User: How can a nanobody grip a helical surface where oily side chains lie right beside charged ones? The target is a bacterial carboxymuconolactone decarboxylase-like domain-containing protein.

Target sequence: MSDITELHQALLARVFDTNATAPLELRRAAFEDTGLDEPISTLIDTVALRSYRVTDEDISATRAAGLSEDQIFEIVVCAAVGQATRQYTSALEALAAAGERGKP

Starting nanobody: EVQLVESGGGVVQPGRSLRLSCAASGFPFGLIKMHWVRQAPGKGLEWIGNILFTLTPYYNPSLKSLVTISRDDSTNTLYLQMNSLRAEDTAIYYCARDDANGKEIAYWGKGTLVTVSS

Predicted structure:
């Protein structure tokens, strides 16, 4: 297991820690960016795909839906880590494919 | 290269249990959601469930009481435990993983045949 993979798995263990305030199923759904209801789904999609577009209104709508600030922070982190994990995996696959094509 | 190799299939009597294995290589196994899917003779594909890291697996509700999915990241192995097998559980069982974006299943093993017959 590479050092990077080890660190990544440690990050995942911390993100899914049992001491968090947001329910585990909500954090998993945010990580996967799937199975979420409005307005949470809009916030999480934006965090995962276009994080620079997150607005105060996105946060306010999610609070109005009943989430605390701590819960919102936790699911936003889960969404960001989820996208980073997917991008890392895609990069490894692209690198492996390029190495095969580039062999003399 | 991504490789998924299922094993543990065979002929088993009704009421018995069976554990299938899937040996995975060529990708960061510990970071990828893994699935089990089966296909009974003459039928379409039936999703059994998935597992993300060490979290509680998600299961097809119709199969939830009959199956348990687990993984061992130290050996890059995915497992399917099946209990109280019935004739209708006869199928080819496939190990599978998502594409890199986590949107759909993209990589499949060749499958292992389980036949439940007296």
């Amino acid at each position: 297991m590479s050092d990077i993979t080890e660190l990544h798995q440690a990050l995942l263990a911390r993100v899914f820690d049992t001491n968090a305030t947001a329910p585990l199923e909500l954090r998993r759904a945010a990580f996967e960016d799937t199975g979420l209801d409005e307005p949470i789904s809009t916030l999480i999609d934006t965090v995962a795909l276009r994080s620079y577009r997150v607005t105060d209104e996105d946060i306010s709508a999610t609070r109005a839906a009943g989430l605390s600030e701590d819960q919102i922070f936790e699911i936003v982190v889960c969404a960001a880590v989820g996208q980073a994990t997917r991008q890392y995996t895609s990069a490894l696959e692209a690198l492996a494919a390029a190495g095969e094509r580039g062999k003399p | 290269e991504v490789q998924l190799v299922e094993s543990g299939g065979g002929v088993v009597q009704p009421g018995r249990s069976l554990r299938l294995s899937c040996a995975a290589s060529g990708f960061p196994f510990g970071l990828i959601k893994m699935h089990w899917v089966r296909q009974a003779p003459g039928k379409g594909l039936e999703w059994i469930g998935n597992i993300l890291f060490t979290l509680t697996p998600y299961y097809n509700p119709s199969l939830k009481s009959l199956v348990t999915i687990s993984r061992d990241d130290s050996t890059n192995t995915l497992y399917l435990q099946m209990n109280s097998l019935r004739a209708e559980d006869t199928a080819i069982y496939y190990c599978a993983r998502d594409d890199a974006n986590g949107k759909e299943i993209a990589y499949w093993g060749k499958g292992t045949l389980v036949t439940v017959s007296s």

Advisor: It has to cover the nonpolar groups while leaving the charges with partners or water. Every outcome and contact here reflects a computed view of the interface, not a laboratory measurement. Numbering is sequential along each chain rather than by an antibody scheme, and changes are always to the binder.

User: Should I prioritize Pro28His/Tyr58Gln when choosing binders to make?

Advisor: Yes, predicted binding rises, making this the running best. In CDR1, His28 rests on target Leu92 as proline does. In CDR2, Gln58 stays against target Arg28 and adds a hydrogen bond to it. That bond may help, but neither change is tested alone.

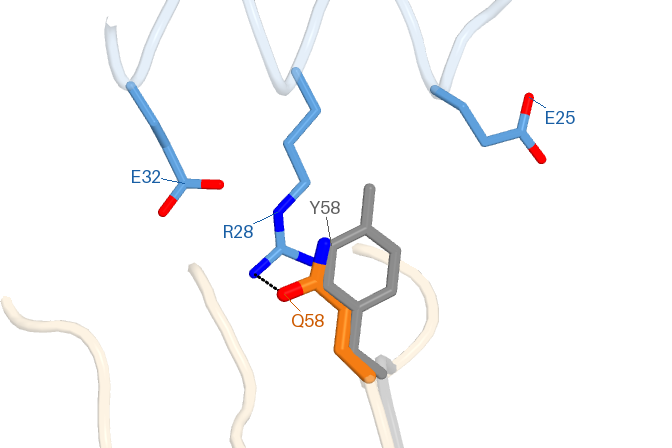
Tyr58Gln near target Glu25, Arg28 and Glu32, with the old side chain gray, the new one orange and target residues blue. These views use one predicted model apiece and draw its polar contacts as dashes; the text counts only contacts that most of the models share.

User: Does Leu55Trp/Ala100Ser reduce affinity?

Advisor: Yes, predicted affinity drops sharply. In the running best, Leu55 lies against target Phe16 and Arg28, and CDR3's Ala100 against target Thr89 and Ser90. The variant cannot be placed reliably, so no new contacts explain the loss.

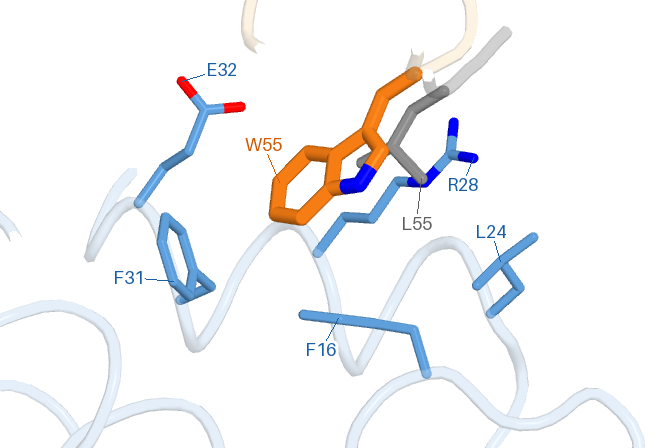
Leu55Trp near target Phe16, Leu24 and Arg28.

User: What does Phe53Leu/Ala100Ser do to complex formation?

Advisor: It is predicted to be strongly disfavoured. Leu53 in CDR2 still meets target Leu12, Phe16 and Phe31, while Ser100 loses alanine's contacts. Leucine may fill that oily patch less fully, or serine may favour water; the effects are not separated.

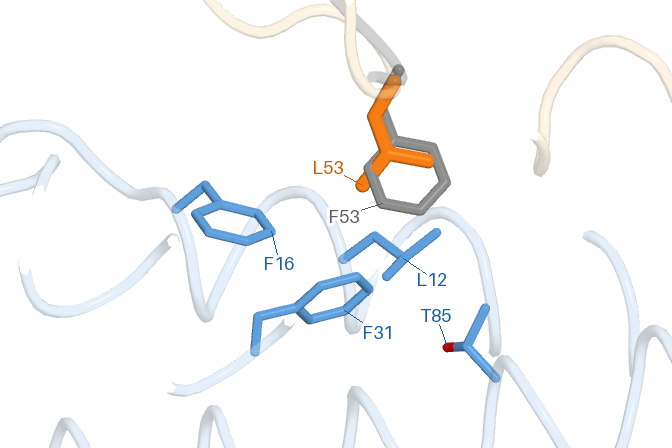
Phe53Leu near target Leu12, Phe16 and Phe31.

User: Would you keep Lys33Asp or drop it?

Advisor: Drop it; modelled binding suffers badly. Lys33 in CDR1 forms a salt bridge with target Glu32. The variant has no dependable pose, but replacing that attraction with two facing negative charges is a likely cause.

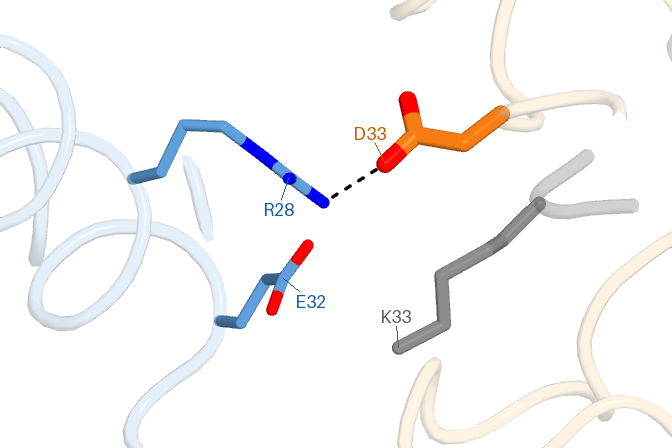
Lys33Asp near target Arg28 and Glu32.

User: Should Phe27Lys/Leu55Trp be a priority?

Advisor: No, expected binding falls steeply. Lys27 loses phenylalanine's faint touch on target Glu93. Trp55 adds target Phe31 to leucine's contacts, but binder Asn50 and Leu52 both let go of target Arg28. The bulky ring may displace its neighbours, though the lysine could also contribute.

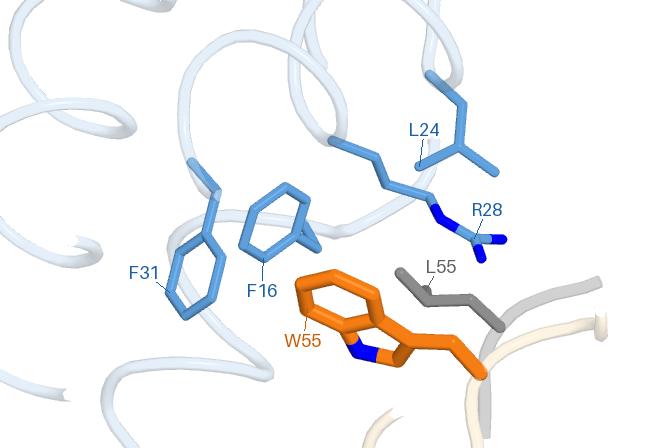
Leu55Trp near target Phe16, Arg28 and Phe31.

User: Does Asn101Ser weaken binding?

Advisor: No, predicted affinity stays about level, and the running best stands. Asn101 in CDR3 only grazes target Arg86 and Ser90, and serine still grazes the arginine, so little seems to be at stake.

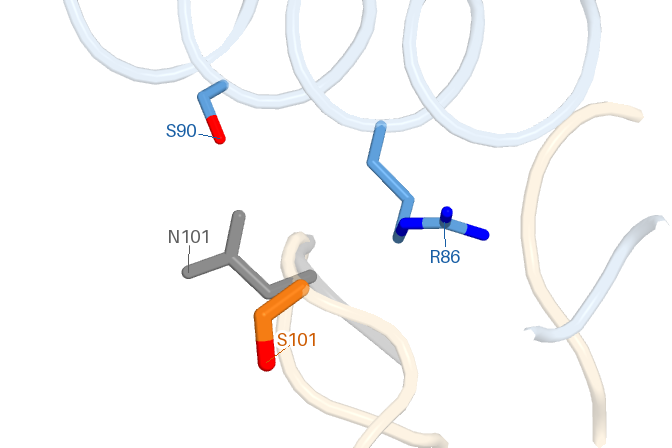
Asn101Ser near target Arg86 and Ser90.

User: Predict the effect of Thr56Gln on complex formation.

Advisor: It is predicted to be essentially unaffected, so threonine stays. Both residues hydrogen-bond to target Arg28 through the CDR2 backbone, which probably explains the tolerance.

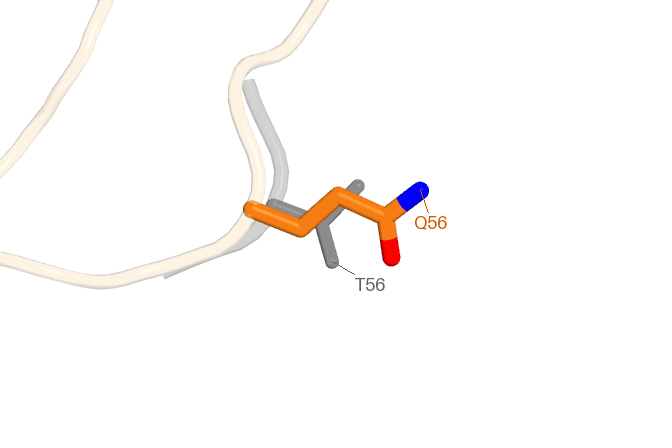
Thr56Gln, with no target residue close enough to draw.

User: Is Gly30Glu one to keep or drop?

Advisor: Keep it; computed binding improves, and it joins the running best. Gly30 in CDR1 has no stable partner, and glutamate merely brushes target Gln9. So light a contact does not really explain the gain.

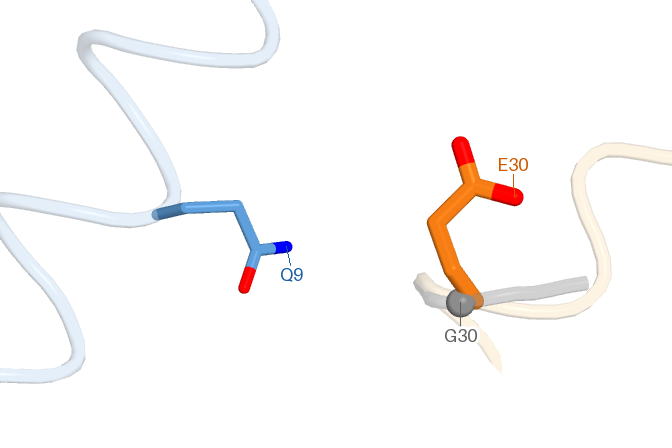
Gly30Glu near target Gln9.

User: Should I prioritize Leu52Val/Arg97Ser?

Advisor: No, predicted binding falls a long way. Binder Leu52 sits against target Arg28, Phe31 and Glu32, and binder Arg97 forms a salt bridge with target Glu93. Valine is shorter and serine uncharged, so both interactions could suffer, but there is no trustworthy pose to confirm it.

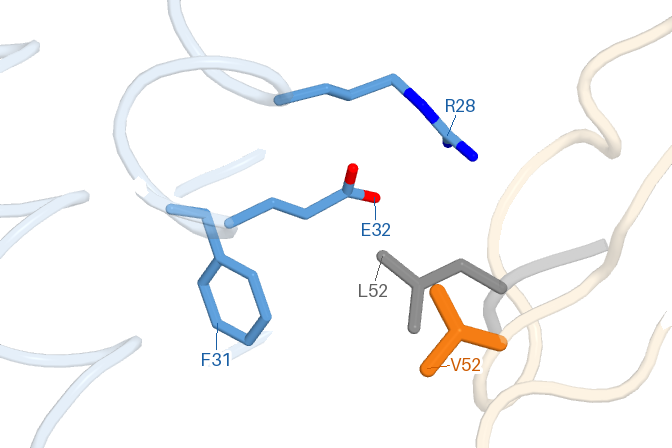
Leu52Val near target Arg28, Phe31 and Glu32.

User: Does Leu31Thr/Leu55Tyr lower affinity?

Advisor: Yes, the predicted loss is large. Binder position 31 trades packing against target Tyr88 for a hydrogen bond to target Thr89. Tyr55 keeps target Phe16, leaves target Arg28 and bonds to the backbone of target Leu12 and Ala13. Polar groups must shed water to pair up, so these bonds may not repay the lost packing.

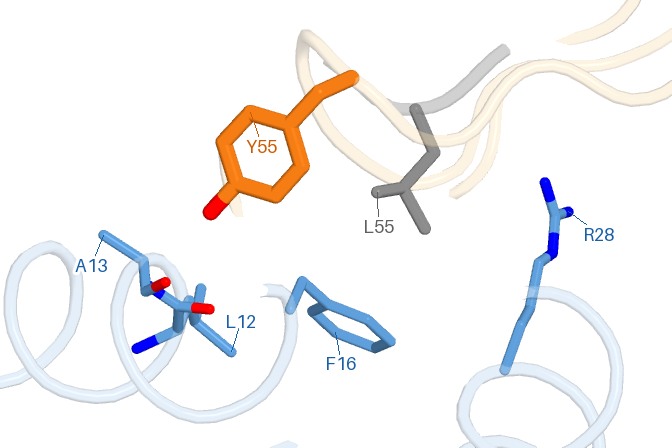
Leu55Tyr near target Leu12, Ala13, Phe16 and Arg28.

User: How does Thr56Tyr affect complex formation?

Advisor: It is predicted to be disfavoured. Tyrosine retains the backbone bond to target Arg28 and adds packing against target Leu24, Glu25 and Arg28. These contacts leave the decline unexplained.

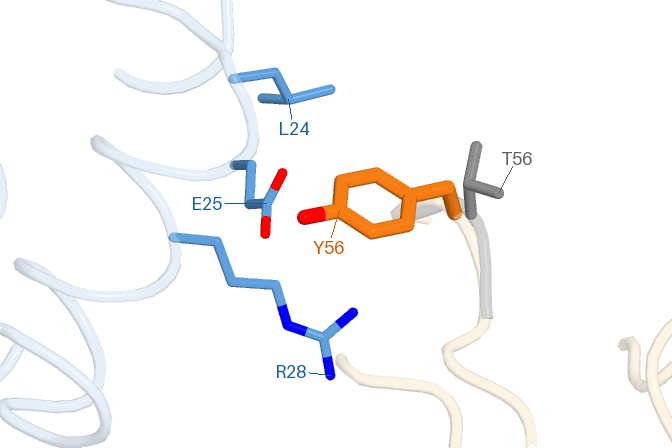
Thr56Tyr near target Leu24, Glu25 and Arg28.

User: Would you keep Phe53His?

Advisor: Drop it; modelled binding suffers. Histidine holds on to target Leu12 and Phe31 but loses target Phe16. A smaller, more polar ring is probably a poorer match for this hydrophobic cluster.

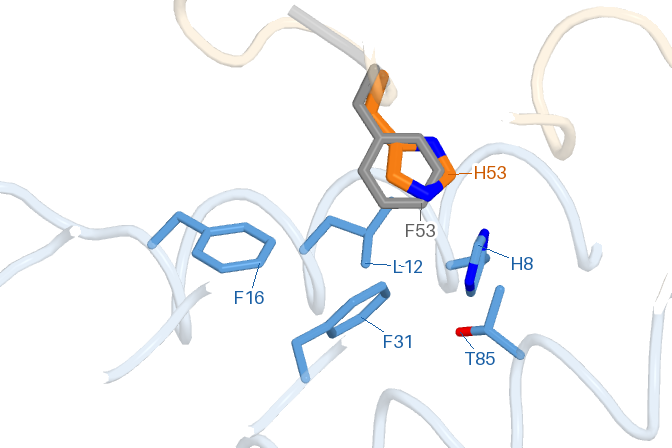
Phe53His near target Leu12, Phe16 and Phe31.

User: Does Thr56Pro deserve priority?

Advisor: Yes, predicted binding rises, and it enters the running best. Proline preserves the backbone bond to target Arg28 and adds contact with target Leu24. Tyrosine reaches that leucine too, so the benefit may come from proline's compact shape or its stiffening of the loop.

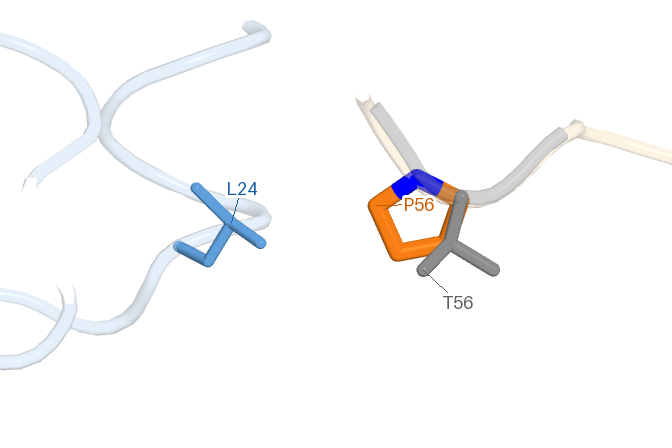
Thr56Pro near target Leu24.

User: Does Leu31Tyr/Gln58Glu reduce affinity?

Advisor: Yes, computed affinity is much lower. Tyr31 touches target His8 as well as Tyr88. Glu58, still against target Arg28, gains a salt bridge with it but sits near the like charge of target Glu32. That repulsion, the larger ring or both could be responsible.

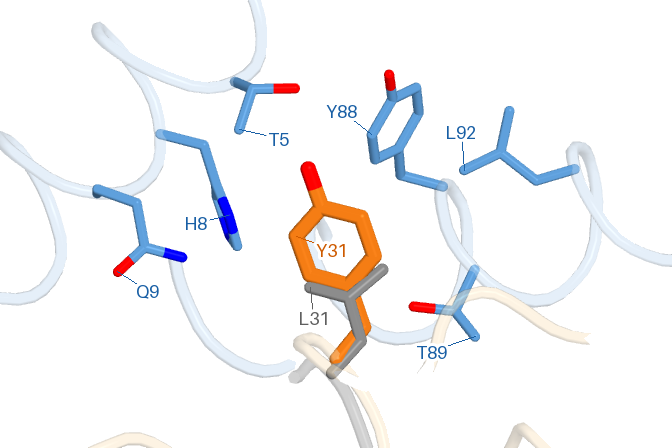
Leu31Tyr near target His8, Tyr88 and Leu92.

User: Predict how Leu52Ile affects the complex.

Advisor: Its formation is expected to be disfavoured. Leucine nestles against target Arg28, Phe31 and Glu32, whereas isoleucine only skims the two charged residues. As the side chains are isomers, the position of the branch seems to matter.

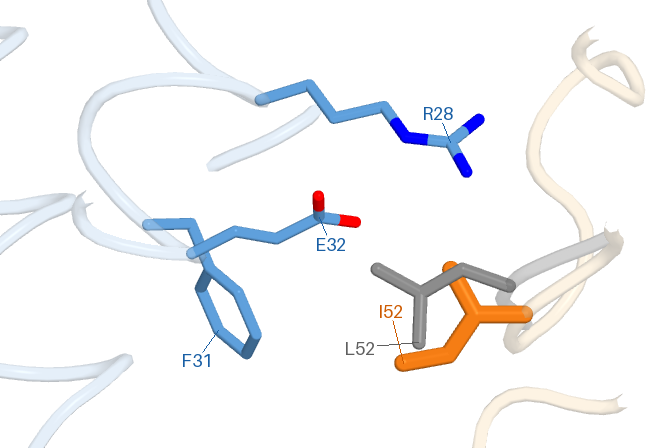
Leu52Ile near target Arg28, Phe31 and Glu32.

User: Keep or drop Asn50Ser/Ala100Gly?

Advisor: Drop it; predicted binding suffers greatly. Ser50 loses asparagine's hydrogen bond to target Arg28, and Gly100 exchanges packing on target Thr89 and Ser90 for a glancing touch on target Arg86. Binder Leu52 and Asn101 also lose contacts, although binder Lys103 gains a bond to target Asp33's backbone. Trimming these side chains may loosen both loops.

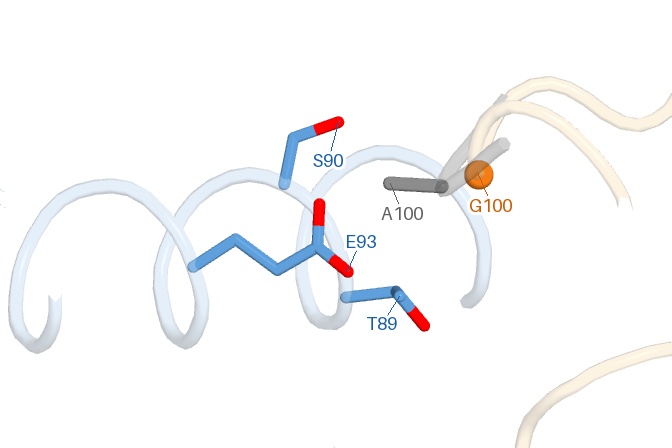
Ala100Gly near target Thr89, Ser90 and Glu93.

User: Should I put Leu31Phe high on my list?

Advisor: No, expected binding falls sharply. Phenylalanine keeps leucine's contact with target Tyr88 and adds target His8 and Leu92, so lost contacts are not the explanation. Together with the tyrosine variant, this suggests that an aromatic ring fits poorly here.

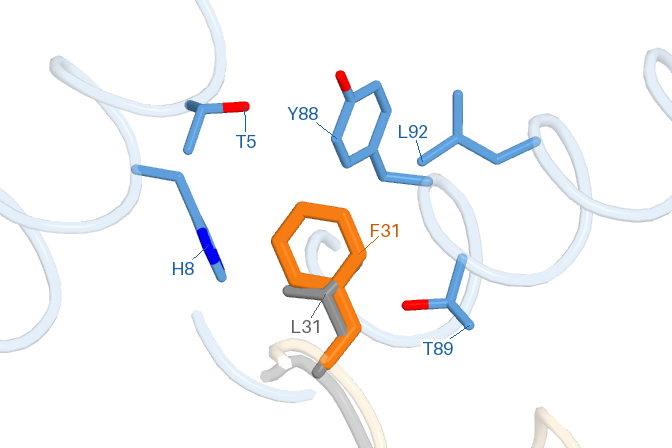
Leu31Phe near target His8, Tyr88 and Leu92.

User: Does Leu55Trp/Ala100Gly cost affinity?

Advisor: Yes, a great deal in the prediction. Trp55 gains target Leu12, Val15 and Phe31 while leaving target Leu24, and Gly100 loses alanine's packing. Binder Leu52 also parts from target Arg28, and binder Phe53 from target Phe16. Crowding is again plausible, but tryptophan is never tested alone.

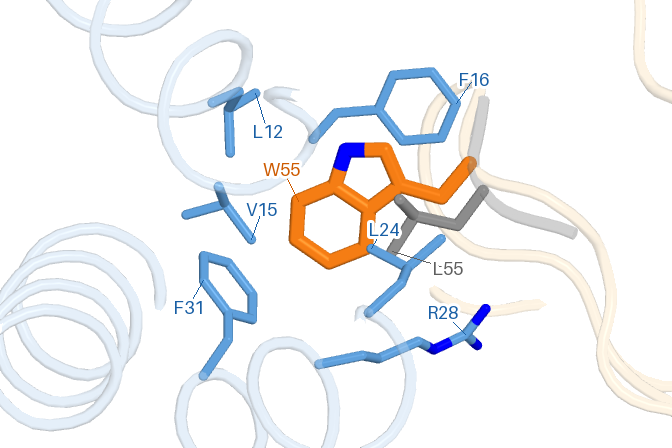
Leu55Trp near target Leu12, Val15, Phe16 and Phe31.

User: Which design is best overall?

Advisor: The one carrying Pro28His/Gly30Glu/Thr56Pro/Tyr58Gln. It is predicted to bind far better than the start, with moderate confidence in the modelled interface.

Final sequence: EVQLVESGGGVVQPGRSLRLSCAASGFHFELIKMHWVRQAPGKGLEWIGNILFTLPPQYNPSLKSLVTISRDDSTNTLYLQMNSLRAEDTAIYYCARDDANGKEIAYWGKGTLVTVSS

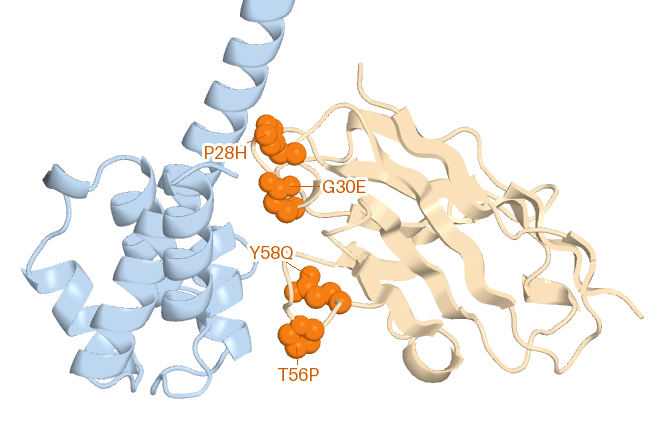
The whole final complex, with the target pale blue, the binder pale orange and the side chains that differ from the start as orange spheres.

User: What does this target want from a binder?

Advisor: The predictions favour a closely fitted hydrophobic CDR2, with Leu52, Phe53, Leu55 and Pro56 covering target Leu12, Phe16, Leu24 and Phe31. Target Arg28 takes hydrogen bonds from binder Asn50 and the backbone at 56, with neutral Gln58 alongside. Positive side chains at binder 33 and 97 pair with target Glu32 and Glu93. Binder His28, Leu31 and a small Ala100 line the target helix from Tyr88 to Leu92, and glutamate is favoured at binder 30 for unclear reasons.

On the binder, the predictions argue against reversing the charge at 33, aromatic rings at 31 or 56, beta branching at 52 and histidine at 53. Large rings at 55 and replacements for Ala100 also look unpromising, though that evidence comes only from paired changes. Overall, they favour matching shape and charge over simply adding contacts.